The target was DnaJ homolog subfamily C member 3 (isoform X2).

Target sequence: MVAPGSVSSRLGSVFPFLLVLVDLQYEGAECGVNADVEKHLELGKKLLAAGQLADALSQFHAAVDGDPDNYIAYYRRATVFLAMGKSKAALPDLTKVIELKMDFTAARLQRGHLLLKQGKLDEAEDDFKKVVS

Starting nanobody, numbered sequentially: EVQLQASGGGLVQPGGSLRLSCAASGITLGVFSTSWYRQAPGKQREVVATIDFLGRTKYQDSVEGRFTISRDMAKNTVYLQMNSLKPEDTAVYFCNAKLDPLGGTDYWGQGTQVTVSS

The predicted pose of the binder on its target:
């Protein structure tokens, strides 16, 4: 239901009072599921900042399991693998990041670099061209 | 445990040279963007030189031509060669390693003092 949202310039706005009550009821259930994934991402980020790479990896594994369409979870897991020097393990995650968010420049640069080290010159060039274009 | 150990600072006369080192443990620097920052007394920390994981370098205008950032991946170490030093280069120098633009991979070394005075 869209209220005449004269204060809001956004189309699709609904009467705020009624939607707020309904949103509170359902948002609790949705936040519970998303909150678990967000907890894994936040804890993993803190562990990563503290330099605890193995523990961060475990949290990002759980985040990916909880939301397999979350490109941030894949990217974070890839960055832990890269920091550990486990380039082969990072490649599938970088590929998934690019599939989910194809304008994510850092993932393209990192995948291009790894592909170049594997001698896959044409594939690496493709990633690098997407960054500069 | 991730650690960046910066070293090589000291007292030098104008026109002299110093080489700073930043040795990393707990991470493999080859996939990081590594930067040298400096902070003079009463001033904000500023980036001096950067080398990205592809080996591309970038310099602050005031040091270009005088400073050279480089890395030795076998030693997991990044260097800053500082030539033709000026009193304006006096600062505490810090190394930084960054991998993830979303945060969480921004690691800092302890600072090393560089003093250029006669």

All structures and outcomes described here were computed, and none was measured.

## Trial 1: positions 28, 102 and 104

Once threonine 28 to isoleucine, leucine 102 to isoleucine and glycine 104 to arginine were introduced, the nanobody became a far weaker predicted binder. No reliable pose emerged. Its Gly104 had made a backbone hydrogen bond with target Ala49, a close approach that may leave little room for arginine.

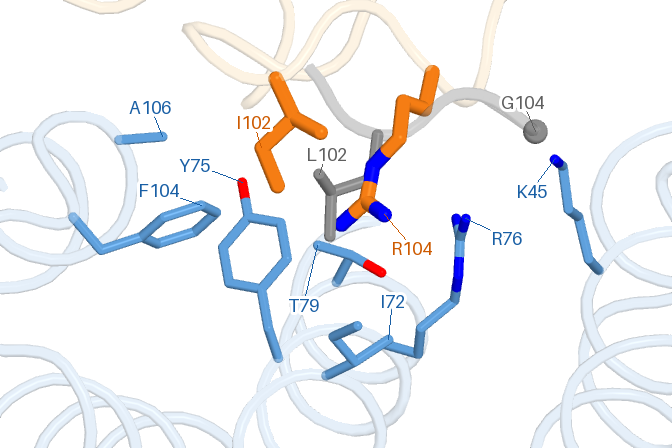
Leucine 102 to isoleucine and glycine 104 to arginine, overlaid on the earlier pose near target Lys45, Tyr75 and Arg76, with old side chains gray, new ones orange and target residues blue. Throughout, dashed lines are the polar contacts of just the one model drawn; the text counts only contacts that most of the models share.

## Trial 2: positions 32, 100 and 104

With phenylalanine 32 to isoleucine, aspartate 100 to serine and glycine 104 to lysine, binding was expected to decrease sharply. The pose was uncertain, but serine could not reproduce Asp100's salt bridge to target Arg76, and lysine brought positive charge near it.

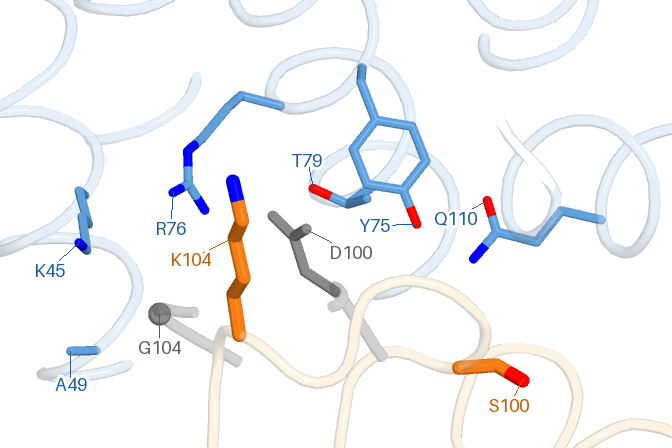
Aspartate 100 to serine and glycine 104 to lysine, overlaid on the earlier pose near target Ala49 and Arg76.

## Trial 3: positions 54, 99 and 102

Relative to the incumbent, the best design so far, swapping leucines 54, 99 and 102 to phenylalanine made the predicted interaction much weaker. The leucines had rested against target His113, Thr79 and Tyr75, respectively. Rigid rings may have fitted poorly, though no dependable pose showed where.

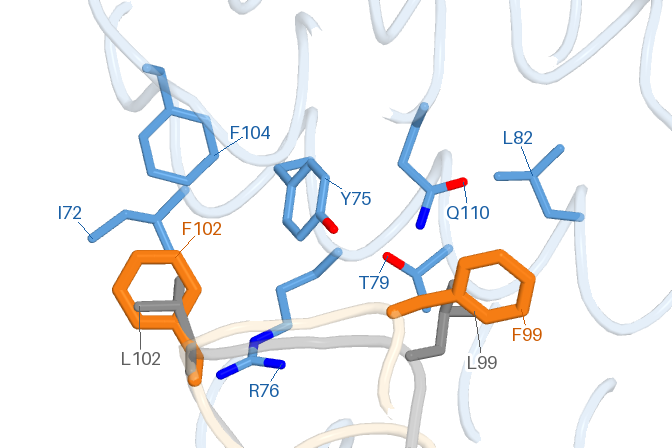
Leucines 99 and 102 to phenylalanine, near target Tyr75, Arg76 and Thr79.

## Trial 4: positions 34, 53 and 104

With threonine 34 to valine, phenylalanine 53 to isoleucine and glycine 104 to alanine, the nanobody was predicted to bind far more avidly, and all three swaps were carried forward. Ala104 kept the backbone bond to target Ala49 and added packing against Leu48, suggesting room for a methyl group. Ile53 still met target Leu109 and His113 but lost Gln110, while position 34 made no lasting contact before or after. Credit could not be assigned to one swap.

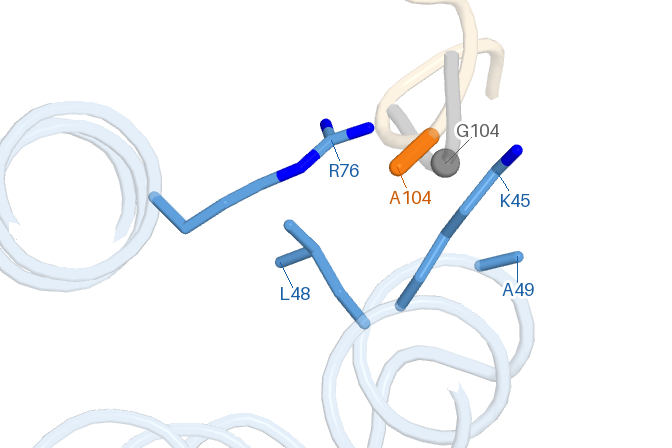
Glycine 104 to alanine, beside target Leu48 and Ala49.

## Trial 5: positions 27, 102 and 107

Once isoleucine 27 to leucine, leucine 102 to isoleucine and tyrosine 107 to phenylalanine were introduced, predicted binding fell far below the incumbent's. The variant could not be placed with confidence. Tyr107 had hydrogen-bonded to the backbone of target Leu48, and phenylalanine lacks the necessary hydroxyl.

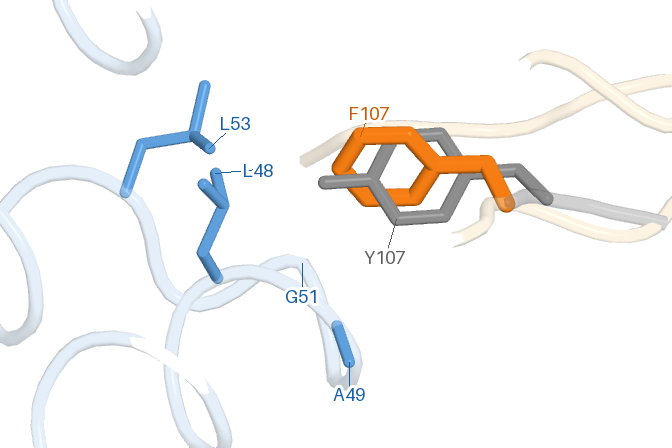
Tyrosine 107 to phenylalanine, near target Leu48, Ala49 and Gly51.

## Trial 6: positions 54, 100 and 102

For leucine 54 to isoleucine, aspartate 100 to threonine and leucine 102 to valine, binding was expected to drop steeply. No trustworthy pose was found. Threonine removed the charge paired with target Arg76, and valine shortened a side chain that had lain against target Tyr75 and Arg76.

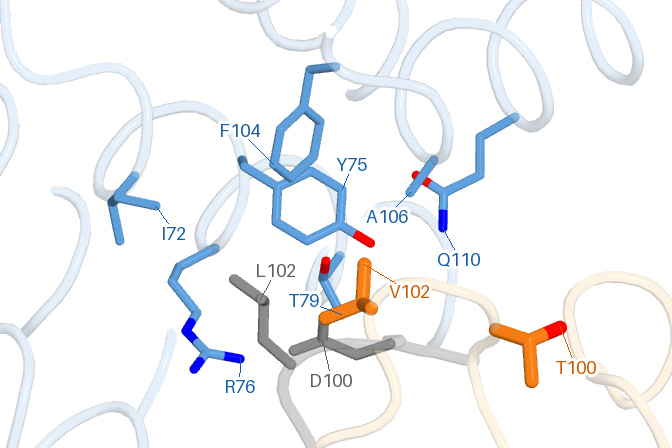
Aspartate 100 to threonine and leucine 102 to valine, overlaid on the earlier pose near target Tyr75 and Arg76.

## Trial 7: positions 99, 104 and 105

Relative to the incumbent, leucine 99 to phenylalanine, alanine 104 to leucine and threonine 105 to aspartate made the modelled interaction far weaker. The pose was unresolved. Leu99 had nestled against target Thr79, Leu82 and Ala83, and the other two residues against Leu48. Added bulk, or a charge beside that leucine, may have been responsible.

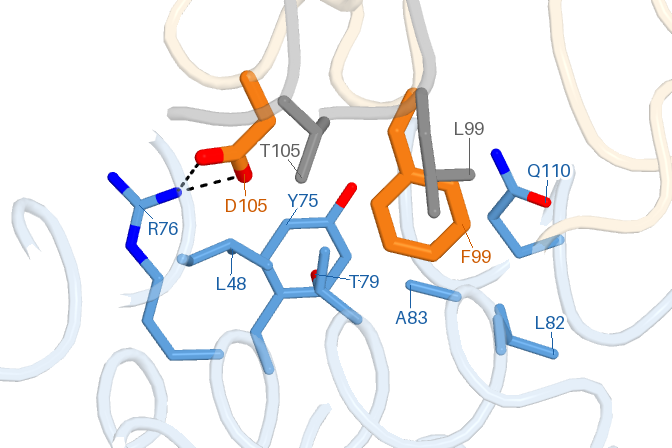
Leucine 99 to phenylalanine and threonine 105 to aspartate, near target Leu48, Thr79 and Leu82.

## Trial 8: positions 27, 99 and 100

With isoleucine 27 to serine, leucine 99 to lysine and aspartate 100 to leucine, the nanobody was predicted to bind much less avidly. It adopted a different pose, in which Ser27 hydrogen-bonded to target Glu125, Lys99 formed a salt bridge with it, and Leu100 grazed target Leu121. These contacts apparently did not replace the packing on target Ala83 and the bridge to Arg76.

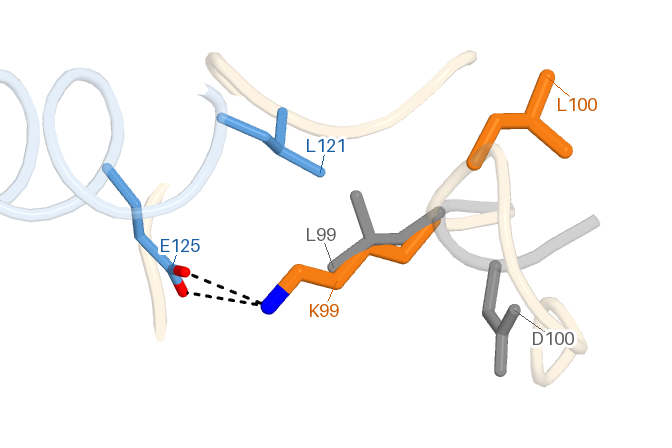
Leucine 99 to lysine and aspartate 100 to leucine, near target Leu121 and Glu125, with the old binder overlaid on the new pose.

## Trial 9: positions 30, 31 and 102

Once glycine 30 to threonine, valine 31 to histidine and leucine 102 to tryptophan were introduced, the nanobody became a tighter predicted binder and the new incumbent. His31 retained valine's packing on target Leu82, reached Leu114, and hydrogen-bonded to Ser87, His113 and, through backbone, Gln110. Its polar ring plausibly suited this mixed surface. Trp102 extended leucine's contacts to target Ile72 and Phe104, whereas Thr30 only brushed the target.

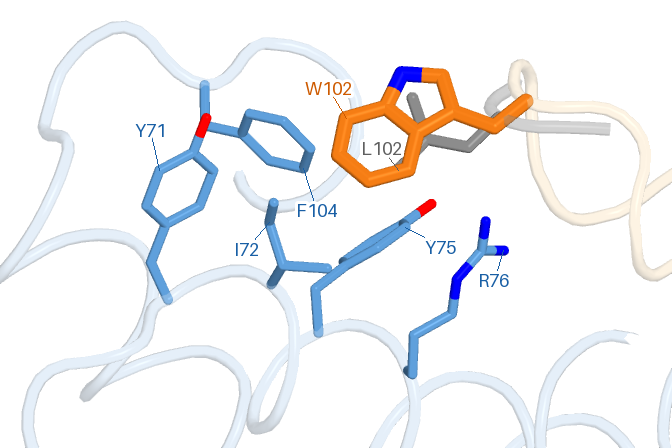
Leucine 102 to tryptophan, among target Ile72, Tyr75, Arg76 and Phe104.

## Trial 10: positions 26, 31 and 102

For glycine 26 to serine, histidine 31 to valine and tryptophan 102 to leucine, binding was expected to decrease greatly. The pose shifted, breaking the backbone bond between binder Thr28 and target Ala83. Val31 packed on target Gln110, His113 and Leu114 without histidine's hydrogen bonds, Leu102 kept only target Phe104, and Ser26 made little contact.

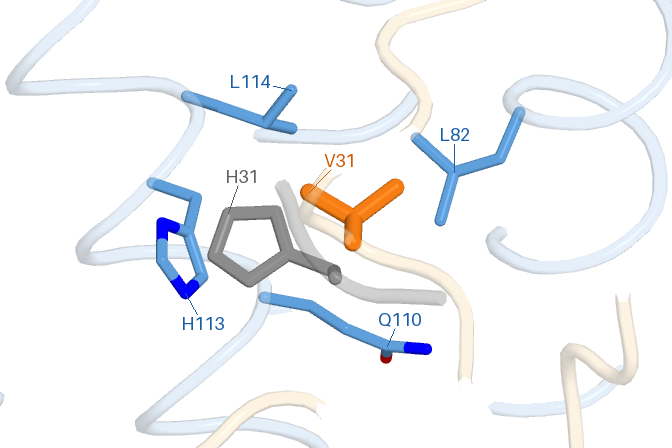
Histidine 31 to valine, near target Gln110, His113 and Leu114, with the old binder overlaid on the new pose.

## Trial 11: positions 31, 54 and 102

Relative to the incumbent, histidine 31 to isoleucine, leucine 54 to phenylalanine and tryptophan 102 to leucine made the predicted interaction much weaker. No credible pose remained. Isoleucine could not supply His31's side-chain hydrogen bonds, and phenylalanine may have crowded target Leu109, His113 and Phe128, where Leu54 had sat.

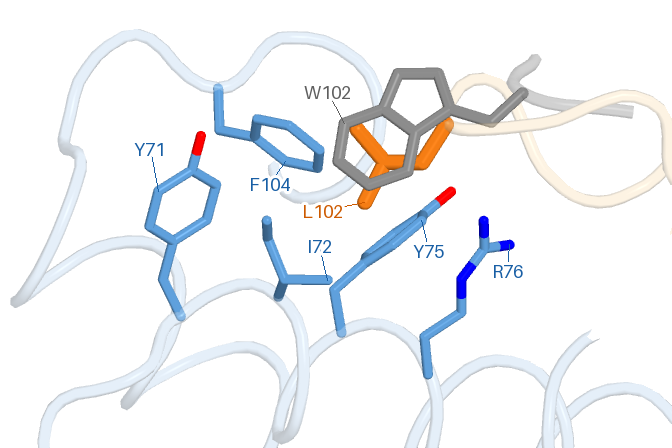
Tryptophan 102 to leucine, overlaid on the earlier pose near target Ile72, Tyr75 and Phe104.

## Trial 12: positions 27, 105 and 107

With isoleucine 27 to tyrosine, threonine 105 to tyrosine and tyrosine 107 to isoleucine, the nanobody was predicted to bind far less avidly. In a shifted pose, Tyr27 hydrogen-bonded to the backbone of target Leu48 and Gly51, but Ile107 lost tyrosine's bond to Leu48 and Tyr105 moved onto target Lys45 and Ala49. Binder His31 also lost its bonds to target Ser87 and His113, so the local gain seemed to come at a wider cost.

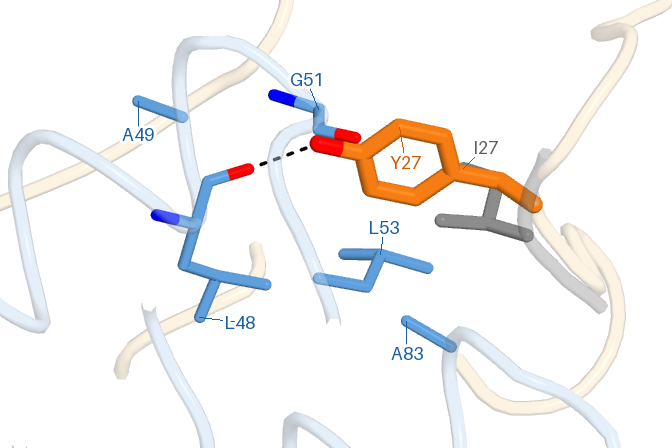
Isoleucine 27 to tyrosine, near target Leu48, Gly51 and Ala83, with the old binder overlaid on the new pose.

## Trial 13: positions 26, 28 and 102

Once glycine 26 to serine, threonine 28 to methionine and tryptophan 102 to leucine were introduced, predicted binding tightened, and this variant became the incumbent. Met28 preserved the backbone bond to target Ala83 and packing on Gly85, and also reached Met84. Ser26 made only glancing contact, and Leu102 gave up target Ile72 and Phe104. His31 lost its bonds to target Gln110 and His113 but kept Ser87. Trial 10 had shared the swaps at 26 and 102, so the difference lay in gaining Met28, keeping His31, or both.

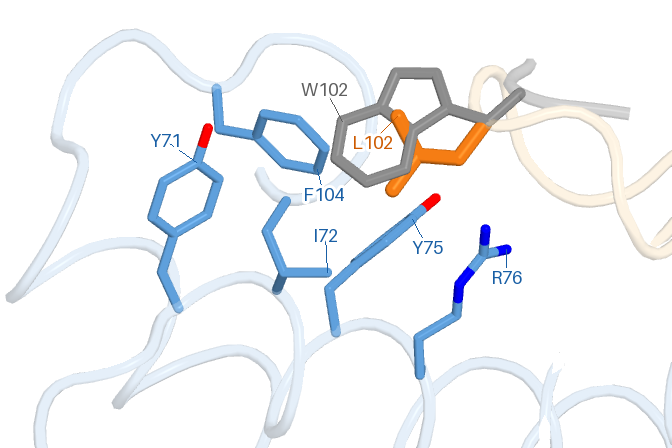
Tryptophan 102 to leucine, beside target Tyr75 and Arg76.

## Trial 14: positions 30, 31 and 100

For threonine 30 to asparagine, histidine 31 to phenylalanine and aspartate 100 to leucine, binding was expected to fall far below the incumbent's. The placement was unreliable. Thr30 had been marginal, but the other swaps removed the polar partners of target Ser87 and Arg76.

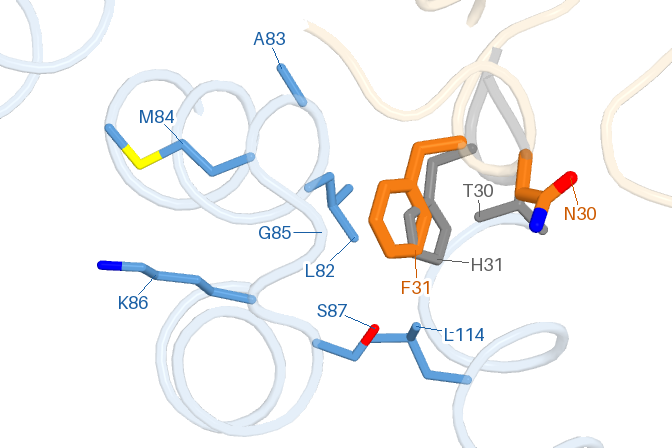
Threonine 30 to asparagine and histidine 31 to phenylalanine, overlaid on the earlier pose near target Leu82 and Ser87.

## Trial 15: positions 54, 100 and 107

Relative to the incumbent, leucine 54 to valine, aspartate 100 to histidine and tyrosine 107 to glutamate made the computed interaction far weaker. Without a convincing pose, the likely causes were shorter reach toward target Leu109 and Phe128, loss of the bridge to Arg76, and loss of the ring against Ala49 and Gly51.

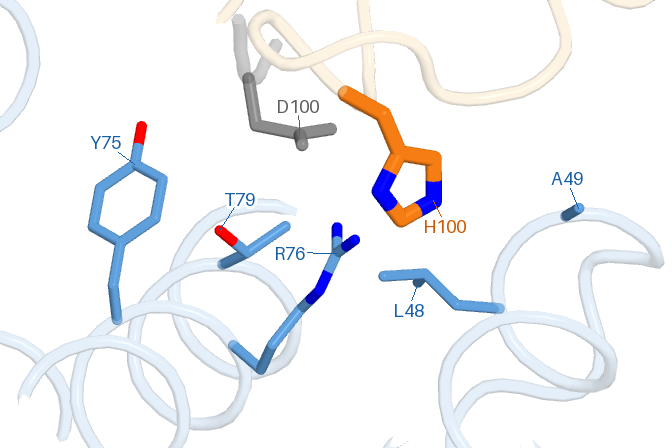
Aspartate 100 to histidine, overlaid on the earlier pose near target Tyr75, Arg76 and Thr79.

## The resulting design

The best design came from trial 13, with a confidently modelled interface and far stronger predicted binding than the start. It carried the new residues Ser26, Met28, Thr30, His31, Val34, Ile53 and Ala104.

Final sequence: EVQLQASGGGLVQPGGSLRLSCAASSIMLTHFSVSWYRQAPGKQREVVATIDILGRTKYQDSVEGRFTISRDMAKNTVYLQMNSLKPEDTAVYFCNAKLDPLGATDYWGQGTQVTVSS

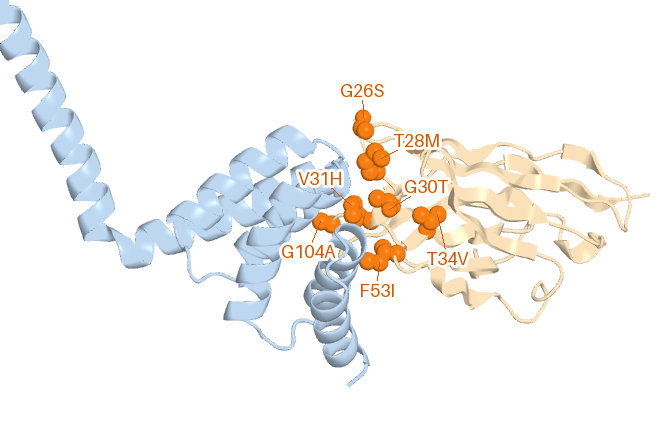
The final complex, with the target pale blue, the binder pale orange and side chains that differ from the start as orange spheres.

Because swaps always came in groups, preferences at single positions remained inferences. In CDR3, the predictions favored Asp100 opposite target Arg76, Leu99 against Thr79, Leu82 and Ala83, and leucine or tryptophan at 102 against Tyr75. Beside target Leu48 and Ala49, they favored a small Ala104, Thr105 and the ring and hydroxyl of Tyr107. In CDR1, they favored Met28 along target Ala83 to Gly85 and His31 bonded to Ser87, and in CDR2, aliphatic Ile53 and Leu54 against target Leu109 and His113.

The predictions argued against replacing Asp100 or Tyr107, placing long side chains at 104, exchanging His31 for a hydrophobic residue, and putting phenylalanine at 54, 99 or 102. Even conservative swaps, such as isoleucine or valine at 54 or 102, appeared only in designs predicted to bind much more weakly.